Client: The target is a phytanoyl-CoA dioxygenase family protein from Mucorales: MTQLTSDHIKEFQTEGYTILHEALSPAELTMLHDEADLLGDHVMNQGYDLVRHLGCIIEPLECGYLDPPRKGAAYYKIDMKAYQDRRDQLTPGVADFLMTTVSRWAGDLLHGPSTDRSLYLLNEQYIIKPPRTSTISQFAWHRDADYYQDKEWEKELTVACWIALDDVDGDNGTVLIGSEGKGDDATQVKQIVEALAGSVVFMSSRLAHKSTGNGSSHFRRAFMPQYSSRPFLDRTSSLPLALAIPIQF

The starting minibinder is: MTYEEAIEEAYDLIEKGKLSEDEQQRALDLIQELRNHARKSSDEDIADEMNDLAEQLEDVIEAQ

This is the structural model for those sequences.
Amino acid sequence: MTQLTSDHIKEFQTEGYTILHEALSPAELTMLHDEADLLGDHVMNQGYDLVRHLGCIIEPLECGYLDPPRKGAAYYKIDMKAYQDRRDQLTPGVADFLMTTVSRWAGDLLHGPSTDRSLYLLNEQYIIKPPRTSTISQFAWHRDADYYQDKEWEKELTVACWIALDDVDGDNGTVLIGSEGKGDDATQVKQIVEALAGSVVFMSSRLAHKSTGNGSSHFRRAFMPQYSSRPFLDRTSSLPLALAIPIQF
Amino acid sequence: MTYEEAIEEAYDLIEKGKLSEDEQQRALDLIQELRNHARKSSDEDIADEMNDLAEQLEDVIEAQ
């Protein structure tokens, strides 16, 4: 039910994206949907405007919901067990979901038939667009690689696993897909994603994409873990870009 | 766009002050870009600059 086909893998390799429709179980969807609401409520109760102050993005371990970790705080960003322990303090089961289910999809897409399965959790974030924000909750055209501030990282293919937590279409903040590459040709819309909650849109870090604002009367929630084939560590500090969690297959 | 490009464009829009409708939409998009770059920056001074520019852009948009 939840596995990528060879056609999905070919599509990702040729077009820079593929979609696995309704991939999450009801329990997985509920777990993430409830966490999105929990963290969204937390940041708004702290007085943040989710759009204007946070750009619709909530990083689960960095948004202040959990107390700061003790000495050695950065260790959970690079060690699988430390990450699982920390992540389970927030919502049990999410770390396992990221390290097994999603990582298998990401590994298949990044490595194809290769026996080299080196894989790292690079980032995780919720993207939450409040109702009636059509003019302010859009994301402009970008490639995820644009945010990698190291030329060596820019060369590495990564995959974003954009998980719809609500049904999505052009009216409520869905993804518009362009092409891989830079320049005006890459930002011509090839696909407006329409998908039911629990669907996953996989996007190459080289794929130009954007999203619409949420003009609907409901929150639109998404969860987007990202994976790479090797760790993205700052050459001076040895600190990760966001996360650099090795995945054990 | 790189964070350097985002910073440069932010300064340009802030200096201009009076924005067309297209420039206001660009400023909104740029606020998102600056926030995203700041979250991923390992340099605290640069991250602070990008967050400050995003706030200034919000002020410019509100002043229209």

Consultant: All structures and binding changes here are computed predictions, not measurements.

Client: In the first trial, what do the binder substitutions Gln32 to Gly, Asn36 to Asp and Ser42 to Thr do to binding?

Consultant: Predicted binding becomes weaker. In the starting design, Gln32 and Asn36 on helix 2 rest against target Phe139 and Tyr147 respectively. Asn36 also hydrogen-bonds to that tyrosine, and loop residue Ser42 to target Asp234. The variant cannot be placed reliably, and no single substitution can be blamed.

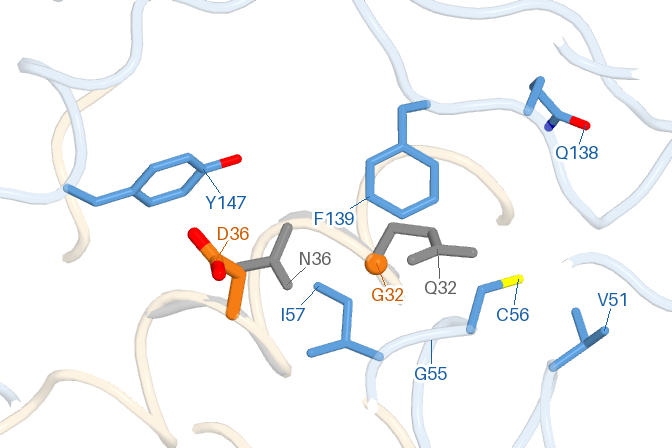
Gln32 to Gly and Asn36 to Asp are overlaid on the earlier pose near Phe139 and Tyr147, with old side chains gray, new ones orange and target residues blue. Dashes in these pictures mark polar contacts in a single prediction; some don't hold up in repeat predictions, and the text doesn't count them.

Client: If the Glu33 to Met variant were built, would it beat the running best?

Consultant: Probably not; it is predicted to fall short. Glu33, on helix 2, hydrogen-bonds to target Tyr147, which methionine is poorly suited to do. The variant's pose is uncertain, though, so the cause remains open.

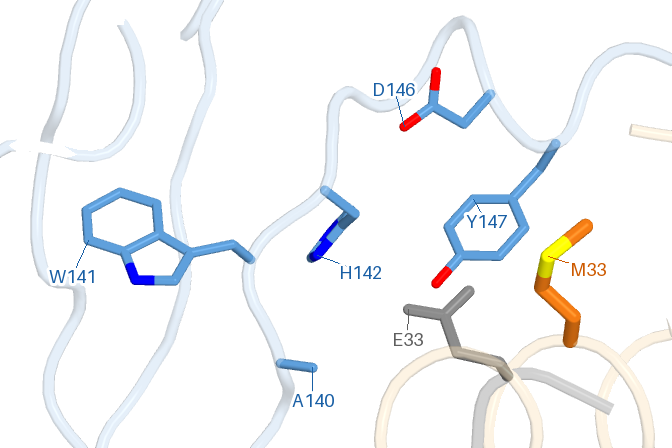
Glu33 to Met is shown near target Ala140, Trp141 and Tyr147.

Client: Does Gln32 to Tyr hurt binding?

Consultant: Yes, it hurts predicted binding. Gln32 lies against Phe139 in a target loop. A bulky ring may not fit there, but there is no dependable pose to confirm that.

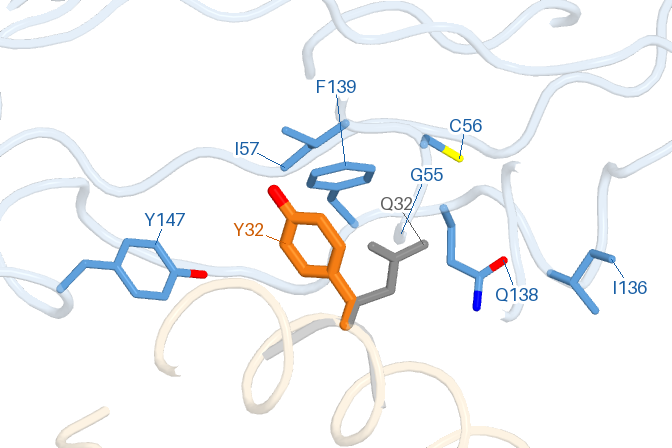
Gln32 to Tyr is overlaid on the earlier pose near target Gly55 and Phe139.

Client: How would you describe the impact of Glu33 to Asp, Arg35 to Gly and Ser41 to Asn?

Consultant: Negative, most likely. Beforehand, Glu33 hydrogen-bonds to target Tyr147 and Arg35 to the backbone of target Arg52, while loop residue Ser41 grazes target Gln149. Shorter side chains might miss those bonds, and glycine could loosen helix 2, but the new contacts are unresolved.

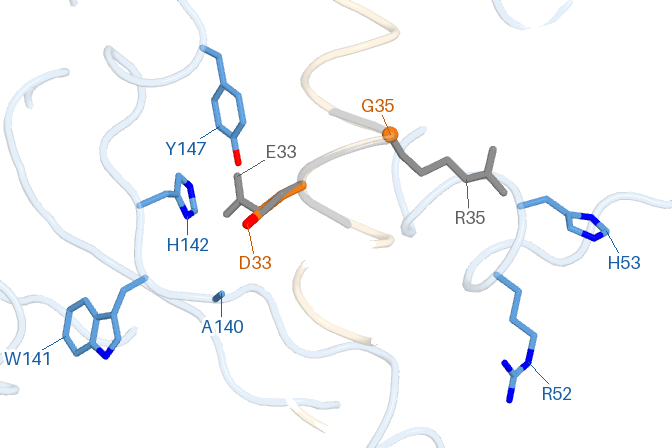
Glu33 to Asp and Arg35 to Gly are overlaid on the earlier pose near target Arg52 and Tyr147.

Client: Would Met1 to Tyr make the binder better?

Consultant: Probably not; it looks worse. Met1 hydrogen-bonds to target Asp146 through its own backbone, which tyrosine could also do. The variant has no trustworthy placement, and the contacts don't explain the decline.

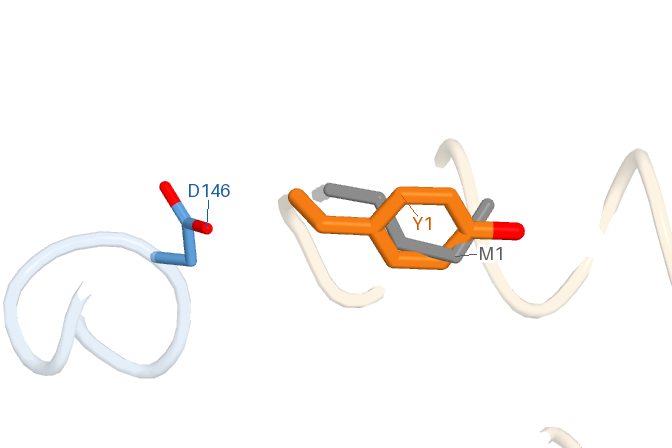
Met1 to Tyr is shown with target Asp146.

Client: Is the Glu62 to Asp variant going to bind worse?

Consultant: No, about equally in the prediction. Glu62, on helix 3, has no consistent partner, whereas aspartate forms a salt bridge with target Arg52. Binder Ser41 gains a hydrogen bond to target Gln149, and binder Ser42 settles against target Asp234. These additions bring no clear benefit, so the start remains the running best.

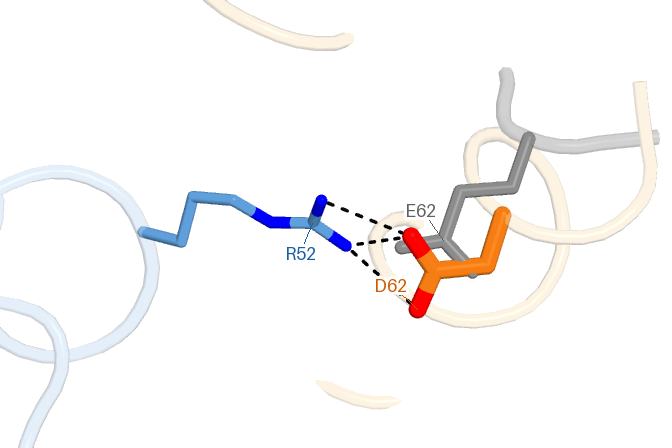
Glu62 to Asp is shown with target Arg52.

Client: What consequence does Glu58 to Trp have?

Consultant: Predicted binding becomes far stronger, making this the running best. Glu58, on helix 3, only brushes target Arg52. Tryptophan presses against target Val51, Arg52 and Ile136 and hydrogen-bonds to the Arg52 backbone. Its broad ring plausibly covers nonpolar surface that glutamate leaves exposed. Binder Glu55 and Asp59 also gain salt bridges to that arginine, while binder Met1 and Asp29 lose their hydrogen bonds to target Asp146 and Gln138.

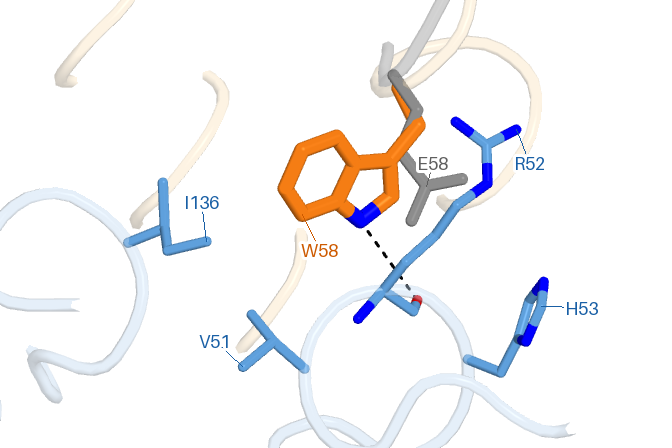
Glu58 to Trp is shown among target Val51, Arg52, His53 and Ile136.

Client: Would a variant adding Lys40 to Trp beat the running best?

Consultant: Most likely, yes, and it carries forward. Lys40, on helix 2, leans on target Tyr147. Tryptophan keeps that contact and reaches target Leu122, Asn123, Tyr148, Leu241 and Ala242. This largely nonpolar, aromatic patch probably suits a large ring better than a flexible, charged chain.

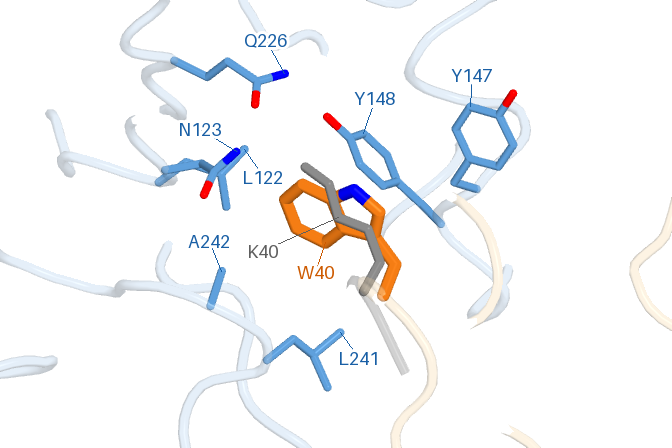
Lys40 to Trp is shown among target Leu122, Tyr147, Tyr148 and Leu241.

Client: Does Ser41 to Met hurt binding?

Consultant: No, modelled binding is essentially unchanged. Methionine makes fuller contact with target Gln149 than serine does, but covering a polar loop residue may offer little. Serine stays.

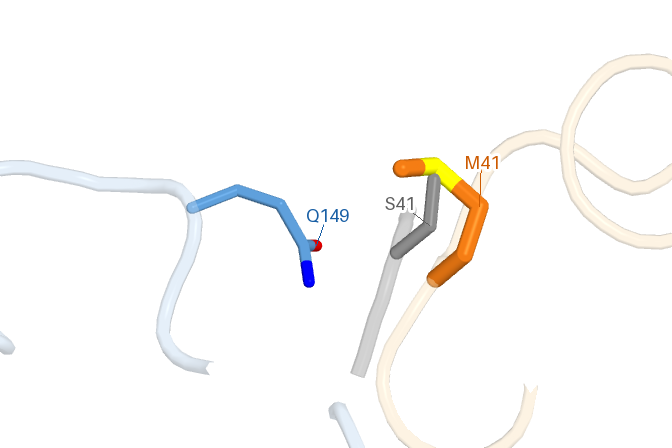
Ser41 to Met is shown with target Gln149.

Client: How would you describe the impact of Trp58 to Glu?

Consultant: Strongly negative, most likely. Glutamate still lies against target Arg52, but loses the bond to its backbone and the contacts with target Val51 and Ile136. The salt bridges from binder Glu55 and Asp59 disappear too, although binder Asp29 regains its bond to target Gln138. This suggests that Trp58 anchors helix 3 even with Trp40 present, and both are kept.

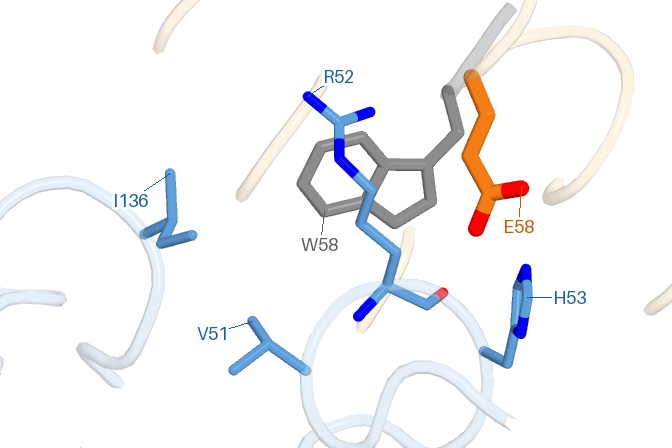
Trp58 to Glu is shown among target Val51, Arg52 and Ile136.

Client: Would Gln32 to Leu, Arg39 to His and Ser41 to Thr make the binder better?

Consultant: Probably not; it looks worse. Leucine keeps the contact with target Phe139. In the running best, Arg39 on helix 2 forms a salt bridge with target Glu59; histidine makes a hydrogen bond instead and also meets target Ile57. Threonine hydrogen-bonds to target Gln149. Elsewhere, binder Ser42 lets go of target Asp234, and binder Trp58 loses its bond to the target backbone. Those losses may matter, but the trial cannot separate the substitutions.

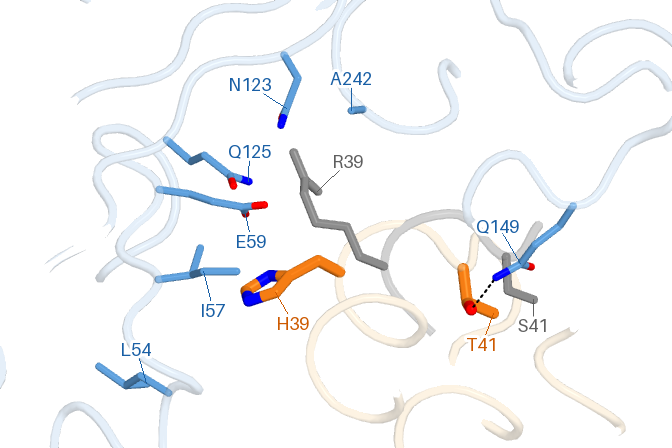
Arg39 to His and Ser41 to Thr are shown near target Ile57, Glu59 and Gln149.

Client: Is the Arg39 to Gln variant going to bind worse?

Consultant: No, it is expected to bind about equally. Glutamine gives up the salt bridge and only skims target Glu59, Asn123, Gln125 and Leu241, so that charge pair seems to contribute little overall. Arginine stays.

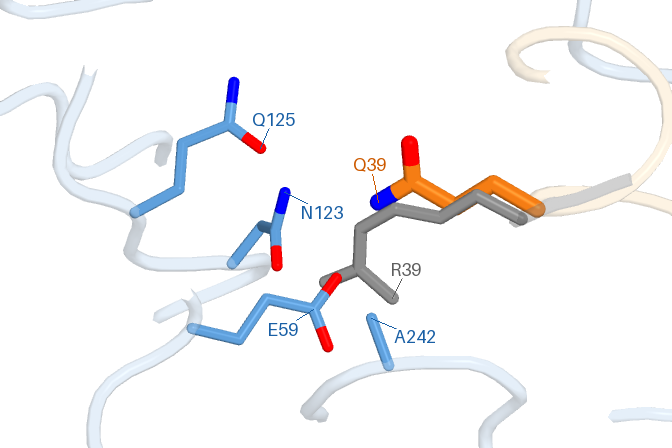
Arg39 to Gln is shown near target Glu59, Asn123 and Gln125.

Client: What does Ser41 to Thr do on its own?

Consultant: Very little; computed binding is about the same. Both small hydroxyl side chains make only glancing contact with target Gln149, and serine is retained. The earlier combined decline therefore probably involves binder Leu32, His39 or an interplay among the substitutions.

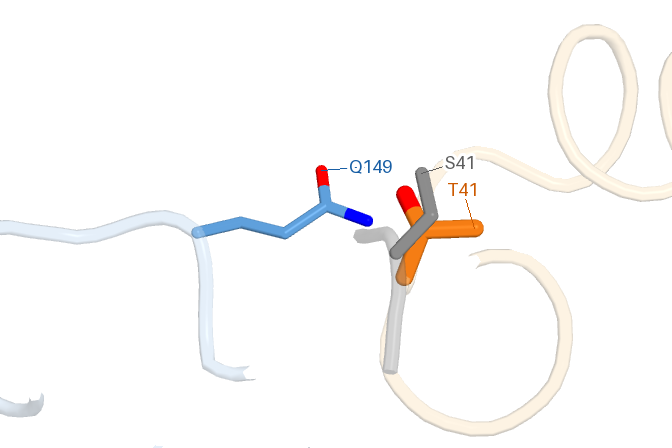
Ser41 to Thr is shown with target Gln149.

Client: If the Glu62 to Ala variant were built, would it beat the running best?

Consultant: Probably not; they are predicted to be even. In the running best, Glu62 forms a salt bridge with target Arg52. Alanine drops it, while binder Gln32 picks up target Gly55. The bridge may be redundant because binder Glu55 and Asp59 pair with the same arginine. Glu62 stays.

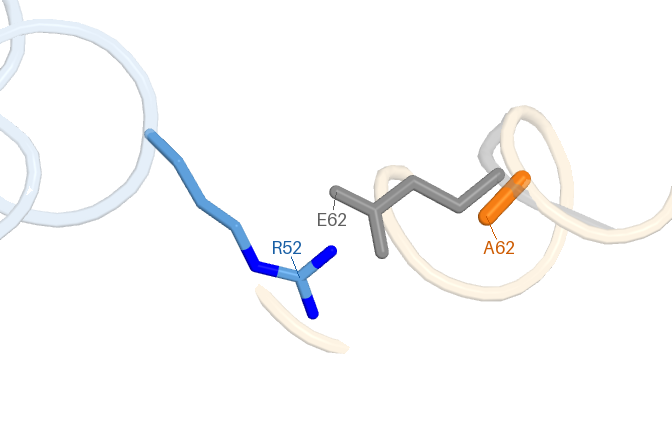
Glu62 to Ala is shown with target Arg52.

Client: Does Arg39 to Glu hurt binding?

Consultant: No, predicted binding hardly changes. Glutamate puts a like charge beside target Glu59 but hydrogen-bonds to target Asn123, while binder Trp40 loses contact with target Asn123 and Ala242. The new bond may offset those costs, or the position may simply be tolerant. The running best stands.

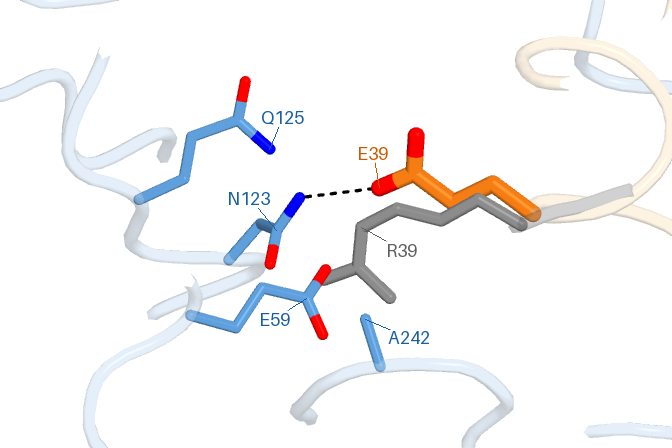
Arg39 to Glu is shown near target Glu59, Asn123 and Ala242.

Client: What is the impact of Glu33 to Ile, Arg35 to Ile and Asn36 to Gln?

Consultant: Positive, most likely, and this becomes the running best. Ile33 trades the hydrogen bond to target Tyr147 for faint contact with it and target Ala140. Ile35 gives up the bond to the target Arg52 backbone and sits against target Leu54, a nonpolar match. Gln36, longer than asparagine, still rests on target Tyr147 but shifts its hydrogen bond to target Gln125.

Binder Met1 regains its bond to target Asp146, binder Gln32 meets target Gly55, and binder Arg39 bonds to the target Ile57 backbone, while binder Trp58 leaves target Val51. No substitution earns the credit alone, but the hydrogen bonds to Tyr147 appear dispensable in this combination.

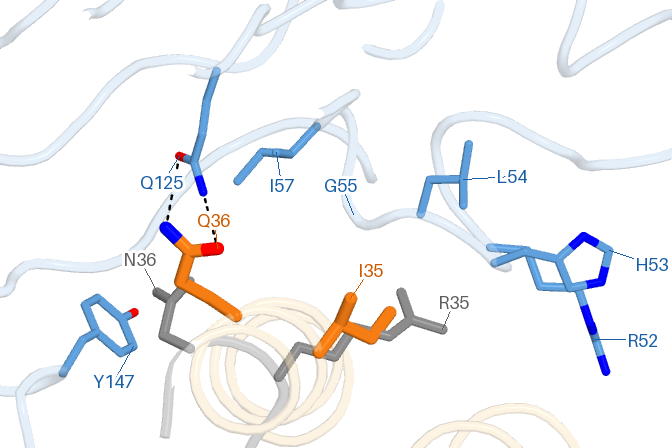
Arg35 to Ile and Asn36 to Gln are shown near target Leu54, Gln125 and Tyr147.

Client: Which design is best overall?

Consultant: The one carrying Ile33, Ile35, Gln36, Trp40 and Trp58. It has a confidently modelled interface and is predicted to bind far better than the start: MTYEEAIEEAYDLIEKGKLSEDEQQRALDLIQILIQHARWSSDEDIADEMNDLAEQLWDVIEAQ

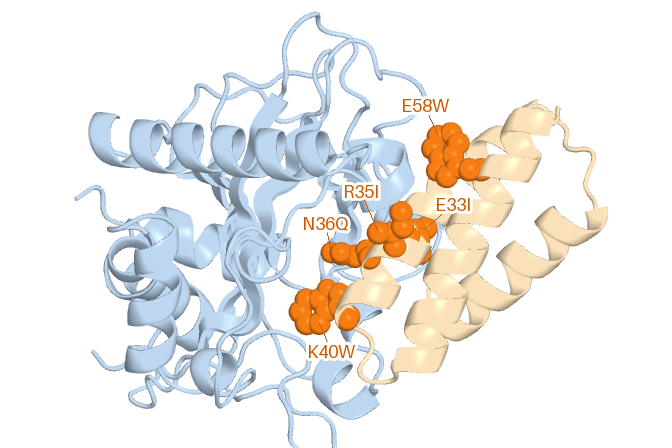
The final complex shows the target in pale blue and the binder in pale orange, with side chains that differ from the start as orange spheres.

Client: What does this target want from a binder?

Consultant: The predictions favor tryptophan at binder position 58, against target Arg52 and Ile136, and at 40, in the patch around target Leu122, Tyr147, Tyr148 and Leu241. On helix 2 they favor nonpolar Ile33 and Ile35 with polar Gln36, taken as a set. Acidic residues on helix 3 complement target Arg52, though binder Glu62 looks optional. Binder position 39 tolerates arginine, glutamine or glutamate, and 41 accepts serine, threonine or methionine.

The predictions argue most strongly against glutamate at binder position 58, and also against tyrosine at 1 or methionine alone at 33. They favor keeping binder Gln32 beside target Phe139: tyrosine fares worse there, as do the combinations containing glycine or leucine.